User: How does an antibody grip a patch of short strands and loops, rich in glycine and proline and dotted with acidic side chains? The site is on a Rho termination factor N-terminal domain-containing protein.

Target: MKVKNITNGPKGVNSVDGPVEIGPGETVDVEMSEAEVASSKRMKWFEFSGSAASASDDDQPKTAAEVLEIAKDQNVQFMTFKAAASKLLGDKTPSKKDEIIAALEDLATKP

Starting antibody Fv: VH: QVQLQQPGAELVKPGTSMKLSCKASGYTFDDYYIHWVKQRPGQGLEWIGMINAKNGNTKYNENFKSKATLTVDKSSSTAYMQFSSLTSEDSAVYYCVRRRAYVPYREPYVDYWGQGTTLTVSS VL: DIVLTQSPASLAVSLGQRATISCRASESLAFTGFIALHWYQQKPGQPPKLLIFRASNLASGIPVRFSGSGSRTDFTLTINPVEADDVATYYCHQYAEVPYTFGSGTKLEIK

Predicted complex (target, then binder):
């Protein structure tokens, strides 16, 4: 999608490949998730055109924030939650729900 | 190798207009801003403005809007700063600086400075 | 305009000791994914040379005895140990908002 920085200074967006610094008045093609587009729209620094990056759930791993939302859903089994979390945390995935939640919260706060 | 070539010195009379040049080589000219910076002898640095080499868009320090006009010539990979009506207050070293308009976070931030043009405005 | 208040204006340090230079911004320089502050070294008759980019990142070819730290509005350049080659004027520079600005400079001398 195209992202225009409408401010008088560089501003950052979180692309699927990491943060990107966009110069003032510049328009850049970046891939962003719908969640990142919504978050960046609240800042009111940008004009967006085109579609947010969309991926099927089968082909793209969930973000740490999305997996944390699964933990709040009482209809989701613990093993389903742990499987989703292990795609982000890898071989070091804790066995206890509280520890998994803490690790995902740490991951979700990184830039 | 990236280079920004500037004339070493320019001597001009008050009241004239002139254009300082900054010729770029060793990189893709369109991908970068050219910034201009003023430094009077023994003084600090003042940012004049910048121009996007791809589209010609400019941003200026308000203190310089009536004094300087920034342009680019893509065909010669050259940036220009044109002065209106020079005075002795314009005597200084003027640097051009290459900076990226867009930087992915994993790439290092690098800038390149020209050697500067010493402009002397004397009657 | 964002004002950068640099201190001290001059500093005399013995060879082998630590020099600390402060830069305070009138507004936050922190954005998503980056901090819009650089440190420059300038020797007489030369253009400024980039030392530290984005507050804390060492520029290519710069010795590790230079380091930068800080967040949002308060920034520090540290030279440790100071060597004879470090005699120069040091500037902080913000590019967070037009007009971009520089600190007034800190002249480092060997005593």
């Amino acid at each position: 999608m195209k992202v225009k920085n409408i401010t008088n200074g560089p501003k950052g967006v979180n692309s699927v490949d990491g943060p990107v610094e966009i110069g003032p008045g510049e328009t850049v093609d970046v891939e962003m998730s719908e969640a990142e587009v919504a978050s960046s729209k609240r800042m009111k620094w940008f004009e967006f055109s085109g579609s947010a990056a969309s991926a099927s759930d089968d082909d793209q791993p969930k973000t740490a924030a999305e997996v944390l939302e699964i933990a709040k859903d009482q209809n989701v089994q613990f093993m389903t939650f742990k499987a989703a979390a292990s795609k982000l945390l890898g071989d070091k995935t804790p066995s206890k729900k509280d520890e998994i939640i803490a690790a995902l919260e740490d991951l979700a706060t990184k830039p | 190798q990236v280079q920004l070539q500037q004339p070493g010195a320019e001597l001009v009379k008050p009241g004239t207009s002139m254009k300082l040049s900054c010729k770029a080589s060793g990189y893709t000219f369109d991908d970068y801003y050219i910034h201009w910076v003023k430094q009077r002898p023994g003084q600090g640095l003042e940012w004049i403005g910048m121009i996007n080499a791809k589209n010609g868009n400019t941003k200026y320090n308000e203190n310089f809007k009536s004094k300087a006009t920034l342009t680019v010539d893509k065909s010669s990979s050259t940036a220009y700063m044109q002065f209106s009506s020079l005075t002795s207050e314009d005597s200084a070293v003027y640097y051009c600086v290459r900076r990226r308009a867009y930087v992915p976070y994993r790439e290092p931030y690098v800038d390149y400075w020209g050697q500067g043009t010493t402009l002397t405005v004397s009657s | 305009d964002i004002v950068l208040t640099q201190s001290p204006a001059s500093l005399a340090v013995s060879l082998g000791q630590r020099a600390t230079i402060s830069c305070r911004a009138s507004e936050s320089l922190a954005f998503t994914g980056f901090i819009a502050l650089h440190w420059y070294q300038q020797k007489p008759g030369q253009p400024p040379k980039l030392l530290i980019f984005r507050a804390s990142n060492l520029a290519s070819g710069i010795p590790v005895r230079f380091s930068g730290s800080g967040s949002r509005t308060d920034f520090t350049l540290t030279i440790n140990p100071v060597e004879a080659d470090d005699v120069a004027t040091y500037y902080c520079h913000q590019y967070a908002e037009v007009p971009y600005t520089f600190g007034s400079g800190t002249k480092l001398e060997i005593k």

Advisor: Such a surface offers exposed backbone for hydrogen bonds, flat spots for packing and carboxylates for polar partners. Structures and outcomes here are computed, with each mutation judged by a model's score for the predicted interface. Numbering is sequential along each chain. Antibody residues are marked heavy or light, and the reference is the best design so far.

User: What does heavy V103Y do?

Advisor: It is predicted to stabilize the complex and becomes the reference. This CDR-H3 position keeps its backbone hydrogen bond to target Glu21, and the ring now also lies against that residue, probably covering surface that valine cannot reach.

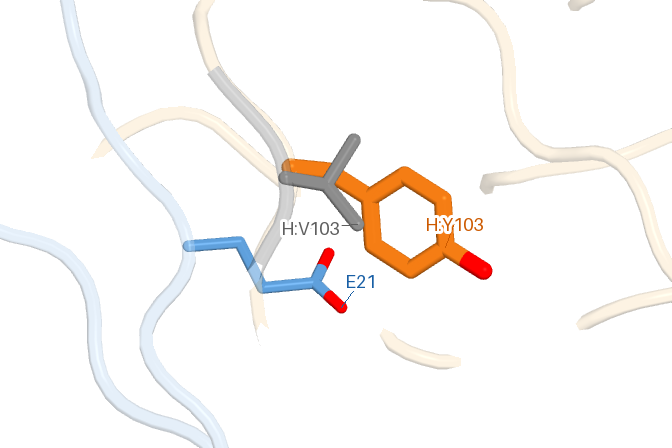
Heavy V103Y beside target Glu21, with the old side chain gray, the new one orange and target residues blue. These views use one predicted model apiece and draw its polar contacts as dashes; a bond that most other predictions lack is treated as absent in the text.

User: And heavy Y105P, in the same loop?

Advisor: This design scores above the reference and replaces it. Tyrosine touches target Gly18 and Pro19, with a backbone hydrogen bond to the latter. Proline gives up that bond but spans target Asp17 through Val20, while heavy Arg106 gains a bond to the Asp17 backbone. A stiffer loop may fit this stretch better.

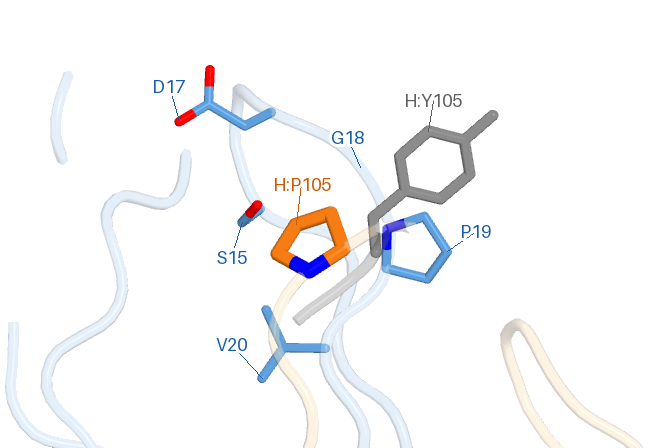
Heavy Y105P near target Asp17 through Val20.

User: What about heavy Y102F with light F34L and Y100F?

Advisor: The design is far inferior by the score, with no reliable pose. In the reference, heavy Tyr102 rests on target Val20 and Val28, light Phe34 covers target Pro10, Lys11 and Glu21, and light Tyr100 only grazes the site. Which change matters is unclear.

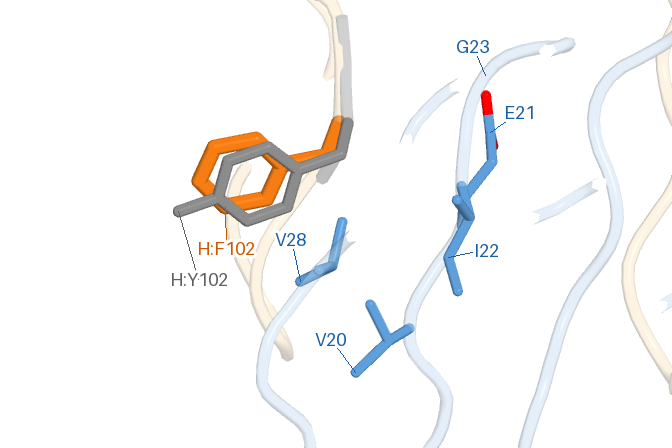
Heavy Y102F overlaid on the reference pose, near target Val20 and Val28.

User: Heavy Y33D and Y103R, plus light F31S?

Advisor: A weaker binder is expected. Heavy Asp33 loses tyrosine's contacts with target Pro24 and Glu26, perhaps repelled by the glutamate. Heavy Arg103 bonds to the target Glu21 backbone without the ring's packing. Light Ser31 trades packing on target Lys11 and Trp45 for a bond to the Gly12 backbone.

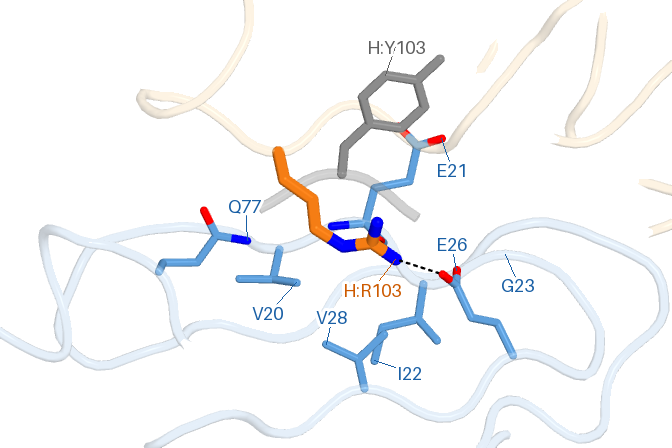
Heavy Y103R near target Val20 through Gly23.

User: How do heavy Y102Q and P105Y fare with light E97Q?

Advisor: They score far below the reference, and the model cannot place the antibody with confidence. The mutations replace two CDR-H3 residues that pack around target Val20, plus a peripheral light-chain glutamate. Heavy Tyr105 is tolerated in the starting design, so it seems unlikely to be the whole cause.

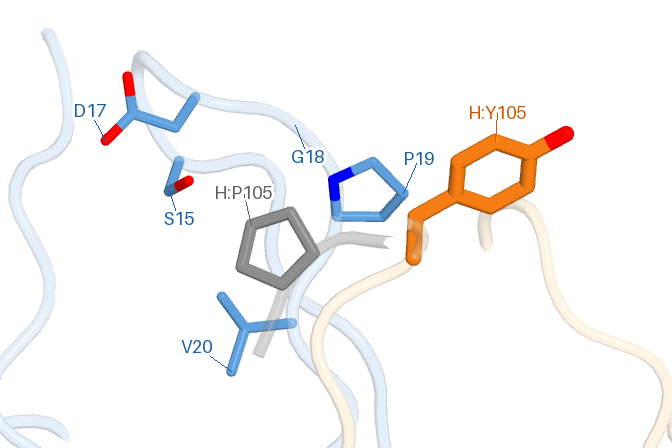
Heavy P105Y overlaid on the reference pose, beside target Asp17 through Val20.

User: Heavy N52Y alone?

Advisor: It is predicted to destabilize the complex. Asparagine in CDR-H2 donates a hydrogen bond to target Glu26, whereas tyrosine hardly reaches that residue. The short amide appears better placed for the carboxylate.

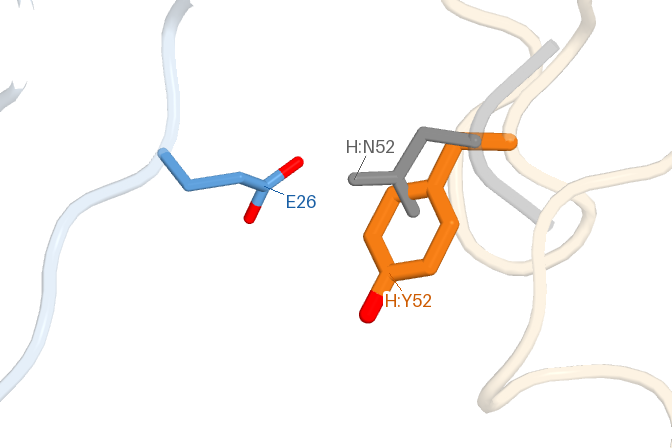
Heavy N52Y beside target Glu26.

User: Then heavy M50E and N52H with light R54N?

Advisor: The combination scores below the reference. Heavy His52 preserves the bond to target Glu26, but heavy Tyr33 loses its own. Heavy Glu50 largely gives up methionine's packing on target Pro24, and light Asn54 forfeits the salt bridge to target Glu21. Shifting charge toward negative plausibly suits this acidic site poorly.

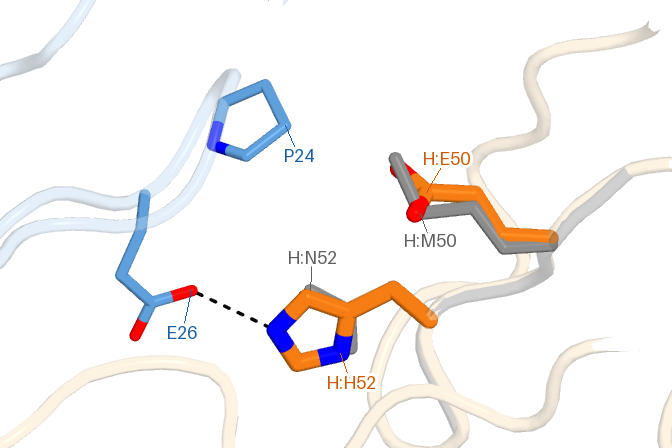
Heavy N52H and M50E near target Pro24 and Glu26.

User: What of heavy M50Y, Y102K and Y103H with light Y100Q?

Advisor: A much weaker binder is expected, and no dependable pose emerges. The three heavy-chain mutations alter side chains that pack on target Val20, Glu21, Pro24 and Val28, while the light one lies at the fringe. Their effects cannot be separated.

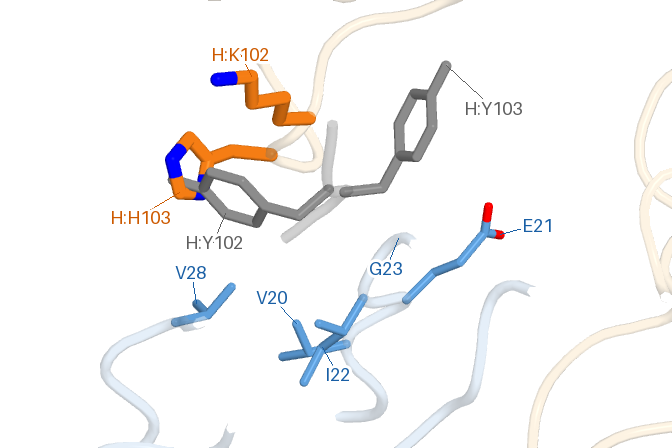
Heavy Y102K and Y103H overlaid on the reference pose, near target Val20, Glu21 and Val28.

User: Heavy Y33F and R106F with light T32I?

Advisor: This design is superior by the score and becomes the reference. Heavy Phe33 still packs on target Glu26, without tyrosine's hydrogen bonds. Heavy Phe106 exchanges the bond to target Asp17 for packing on Gly18 and Pro19, and light Ile32 stays on target Gly12. Nonpolar coverage may outweigh the lost bonds, which include light Tyr95's to target Glu21.

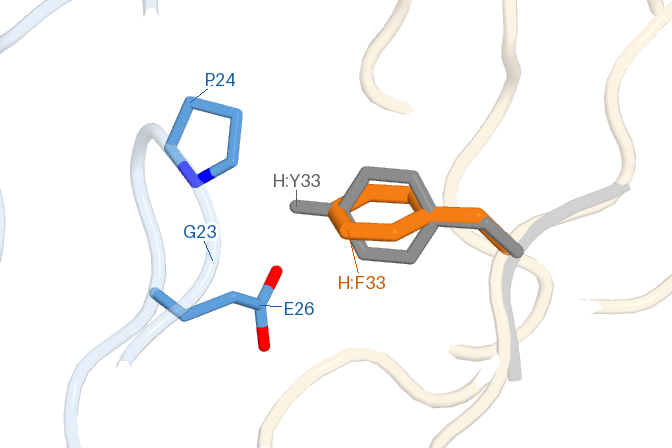
Heavy Y33F near target Gly23, Pro24 and Glu26.

User: And heavy P104T with light F31I, I32A and G33F?

Advisor: Together they are predicted to stabilize the complex, and all are carried forward. In CDR-L1, light Ile31 extends from target Lys11 to Pro10 and Glu21 and forms a backbone bond with Gly12. Light Ala32 touches target Gly12 and Trp45. Light Phe33 covers target Gly12, Val13, Asn14 and Pro19, where glycine offered almost nothing. Heavy Thr104 picks up target Val20 as heavy Pro105 releases it. The broader packing probably helps, though no mutation can be credited alone.

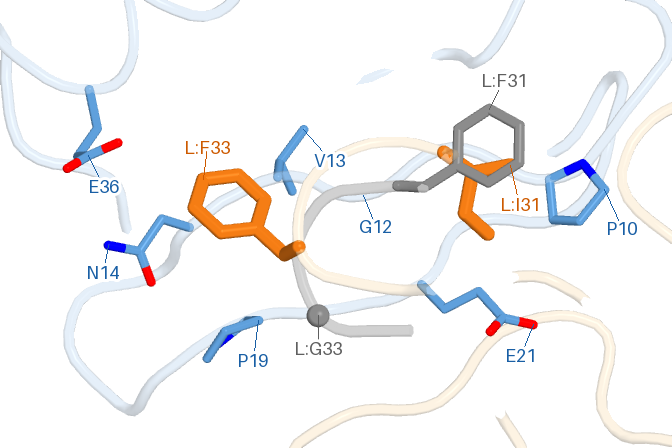
Light F31I and G33F near target Pro10, Gly12, Val13, Asn14 and Pro19.

User: Heavy A101S and F106R with light A32Y and Y95E?

Advisor: The design falls far below the reference in score. Heavy Ser101 keeps alanine's contacts with target Gly23 and Glu26, and heavy Arg106 gains a salt bridge to target Asp17. However, light Tyr32 leaves target Gly12, light Glu95 nearly loses target Pro10, and light Ile31 loses its backbone bond. The new charge pair apparently cannot offset a loosened light chain.

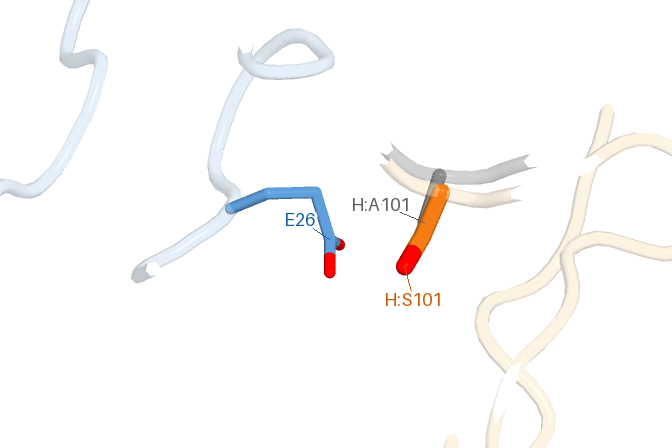
Heavy A101S beside target Glu26.

User: What happens with heavy Y102R and P105Y plus light F34I?

Advisor: They are predicted to destabilize the complex greatly, leaving its pose uncertain. The original residues cover, respectively, target Val28, Gly18 and Pro19, and Gly12 with Pro19 through Glu21. Disturbing all three patches may be too much.

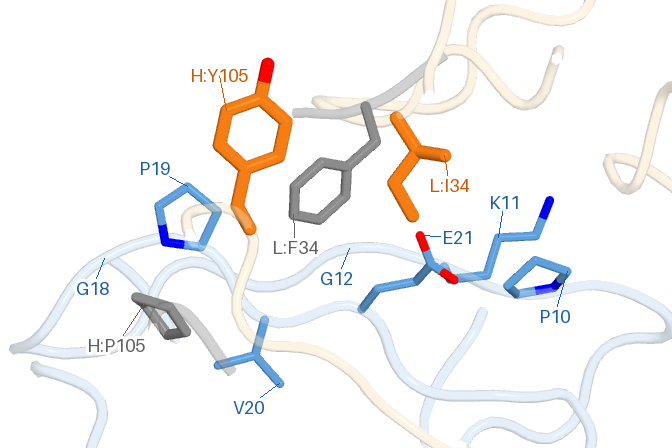
Light F34I and heavy P105Y overlaid on the reference pose, near target Gly12 and Gly18 through Glu21.

User: Light F34P by itself?

Advisor: It is inferior by the score. Proline touches target Pro10, Lys11 and Glu21 but abandons Gly12, Pro19 and Val20. Neighbors gain contacts with target Glu21, while light Ile31 slips off target Pro10 and Lys11. Phenylalanine seems better at bridging the two target segments.

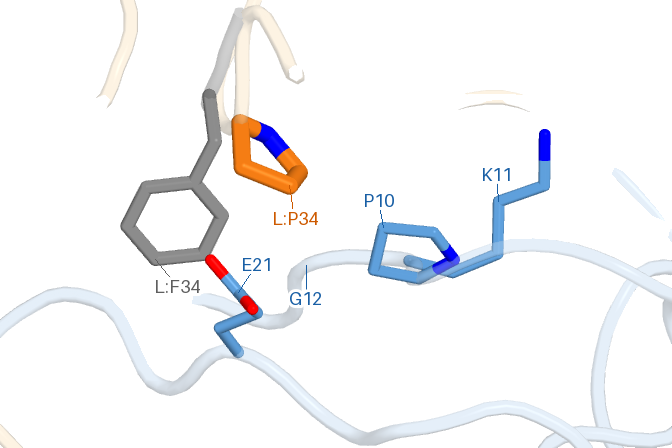
Light F34P near target Pro10, Lys11, Gly12 and Glu21.

User: Heavy Y102F and F106D with light I31L?

Advisor: This is expected to be a far weaker binder. Heavy Phe102 stays on target Val28, but heavy Asp106 loses contact with target Asp17, possibly through repulsion. Light Leu31 retains only target Pro10, dropping the backbone bond to Gly12, and light Ala32 also loses its packing.

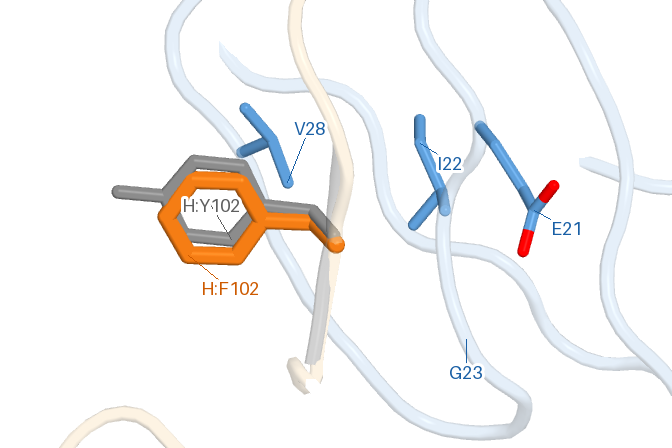
Heavy Y102F near target Ile22 and Val28.

User: And light F34W?

Advisor: Tryptophan scores below phenylalanine. It keeps target Pro19, Val20 and Glu21 but misses Gly12, while light Ile31 loses target Lys11 and light Ala32 loses target Trp45. The larger ring may unsettle the loop.

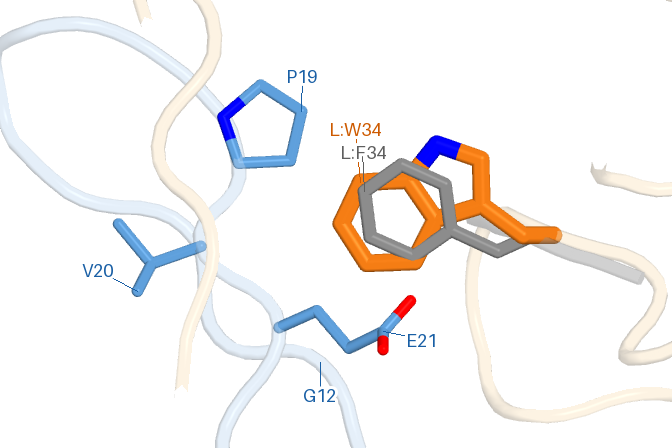
Light F34W near target Gly12 and Pro19 through Glu21.

User: Which design is best overall?

Advisor: The one with heavy Y33F, V103Y, P104T, Y105P and R106F and light F31I, T32A and G33F. It scores far above the start, with a confidently predicted interface.

Its sequence: VH: QVQLQQPGAELVKPGTSMKLSCKASGYTFDDYFIHWVKQRPGQGLEWIGMINAKNGNTKYNENFKSKATLTVDKSSSTAYMQFSSLTSEDSAVYYCVRRRAYYTPFEPYVDYWGQGTTLTVSS VL: DIVLTQSPASLAVSLGQRATISCRASESLAIAFFIALHWYQQKPGQPPKLLIFRASNLASGIPVRFSGSGSRTDFTLTINPVEADDVATYYCHQYAEVPYTFGSGTKLEIK

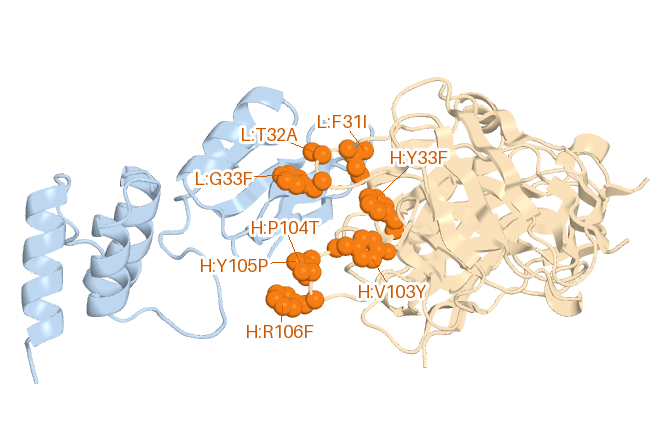
The final complex, with the target pale blue, the antibody pale orange and side chains that differ from the start as orange spheres.

User: What does this target want from a binder?

Advisor: The predictions favor broad packing around backbone hydrogen bonds, which run from heavy Ala101, heavy Tyr103, light Ile31 and light Val98 to target Gly23, Glu21, Gly12 and Asn8, respectively.

Single mutations support tyrosine at heavy 103, proline at heavy 105, a compact hydrogen-bond donor at heavy 52 and phenylalanine at light 34. Combined mutations suggest rings at heavy 33, heavy 106 and light 33, isoleucine at light 31, a small residue at light 32, and keeping light Arg54 opposite target Glu21.

The predictions argue against new carboxylates near this acidic surface and against prying CDR-L1 off target Gly12. Heavy Tyr102 is safest left alone: every design that changes it scores far lower, although it is never mutated in isolation.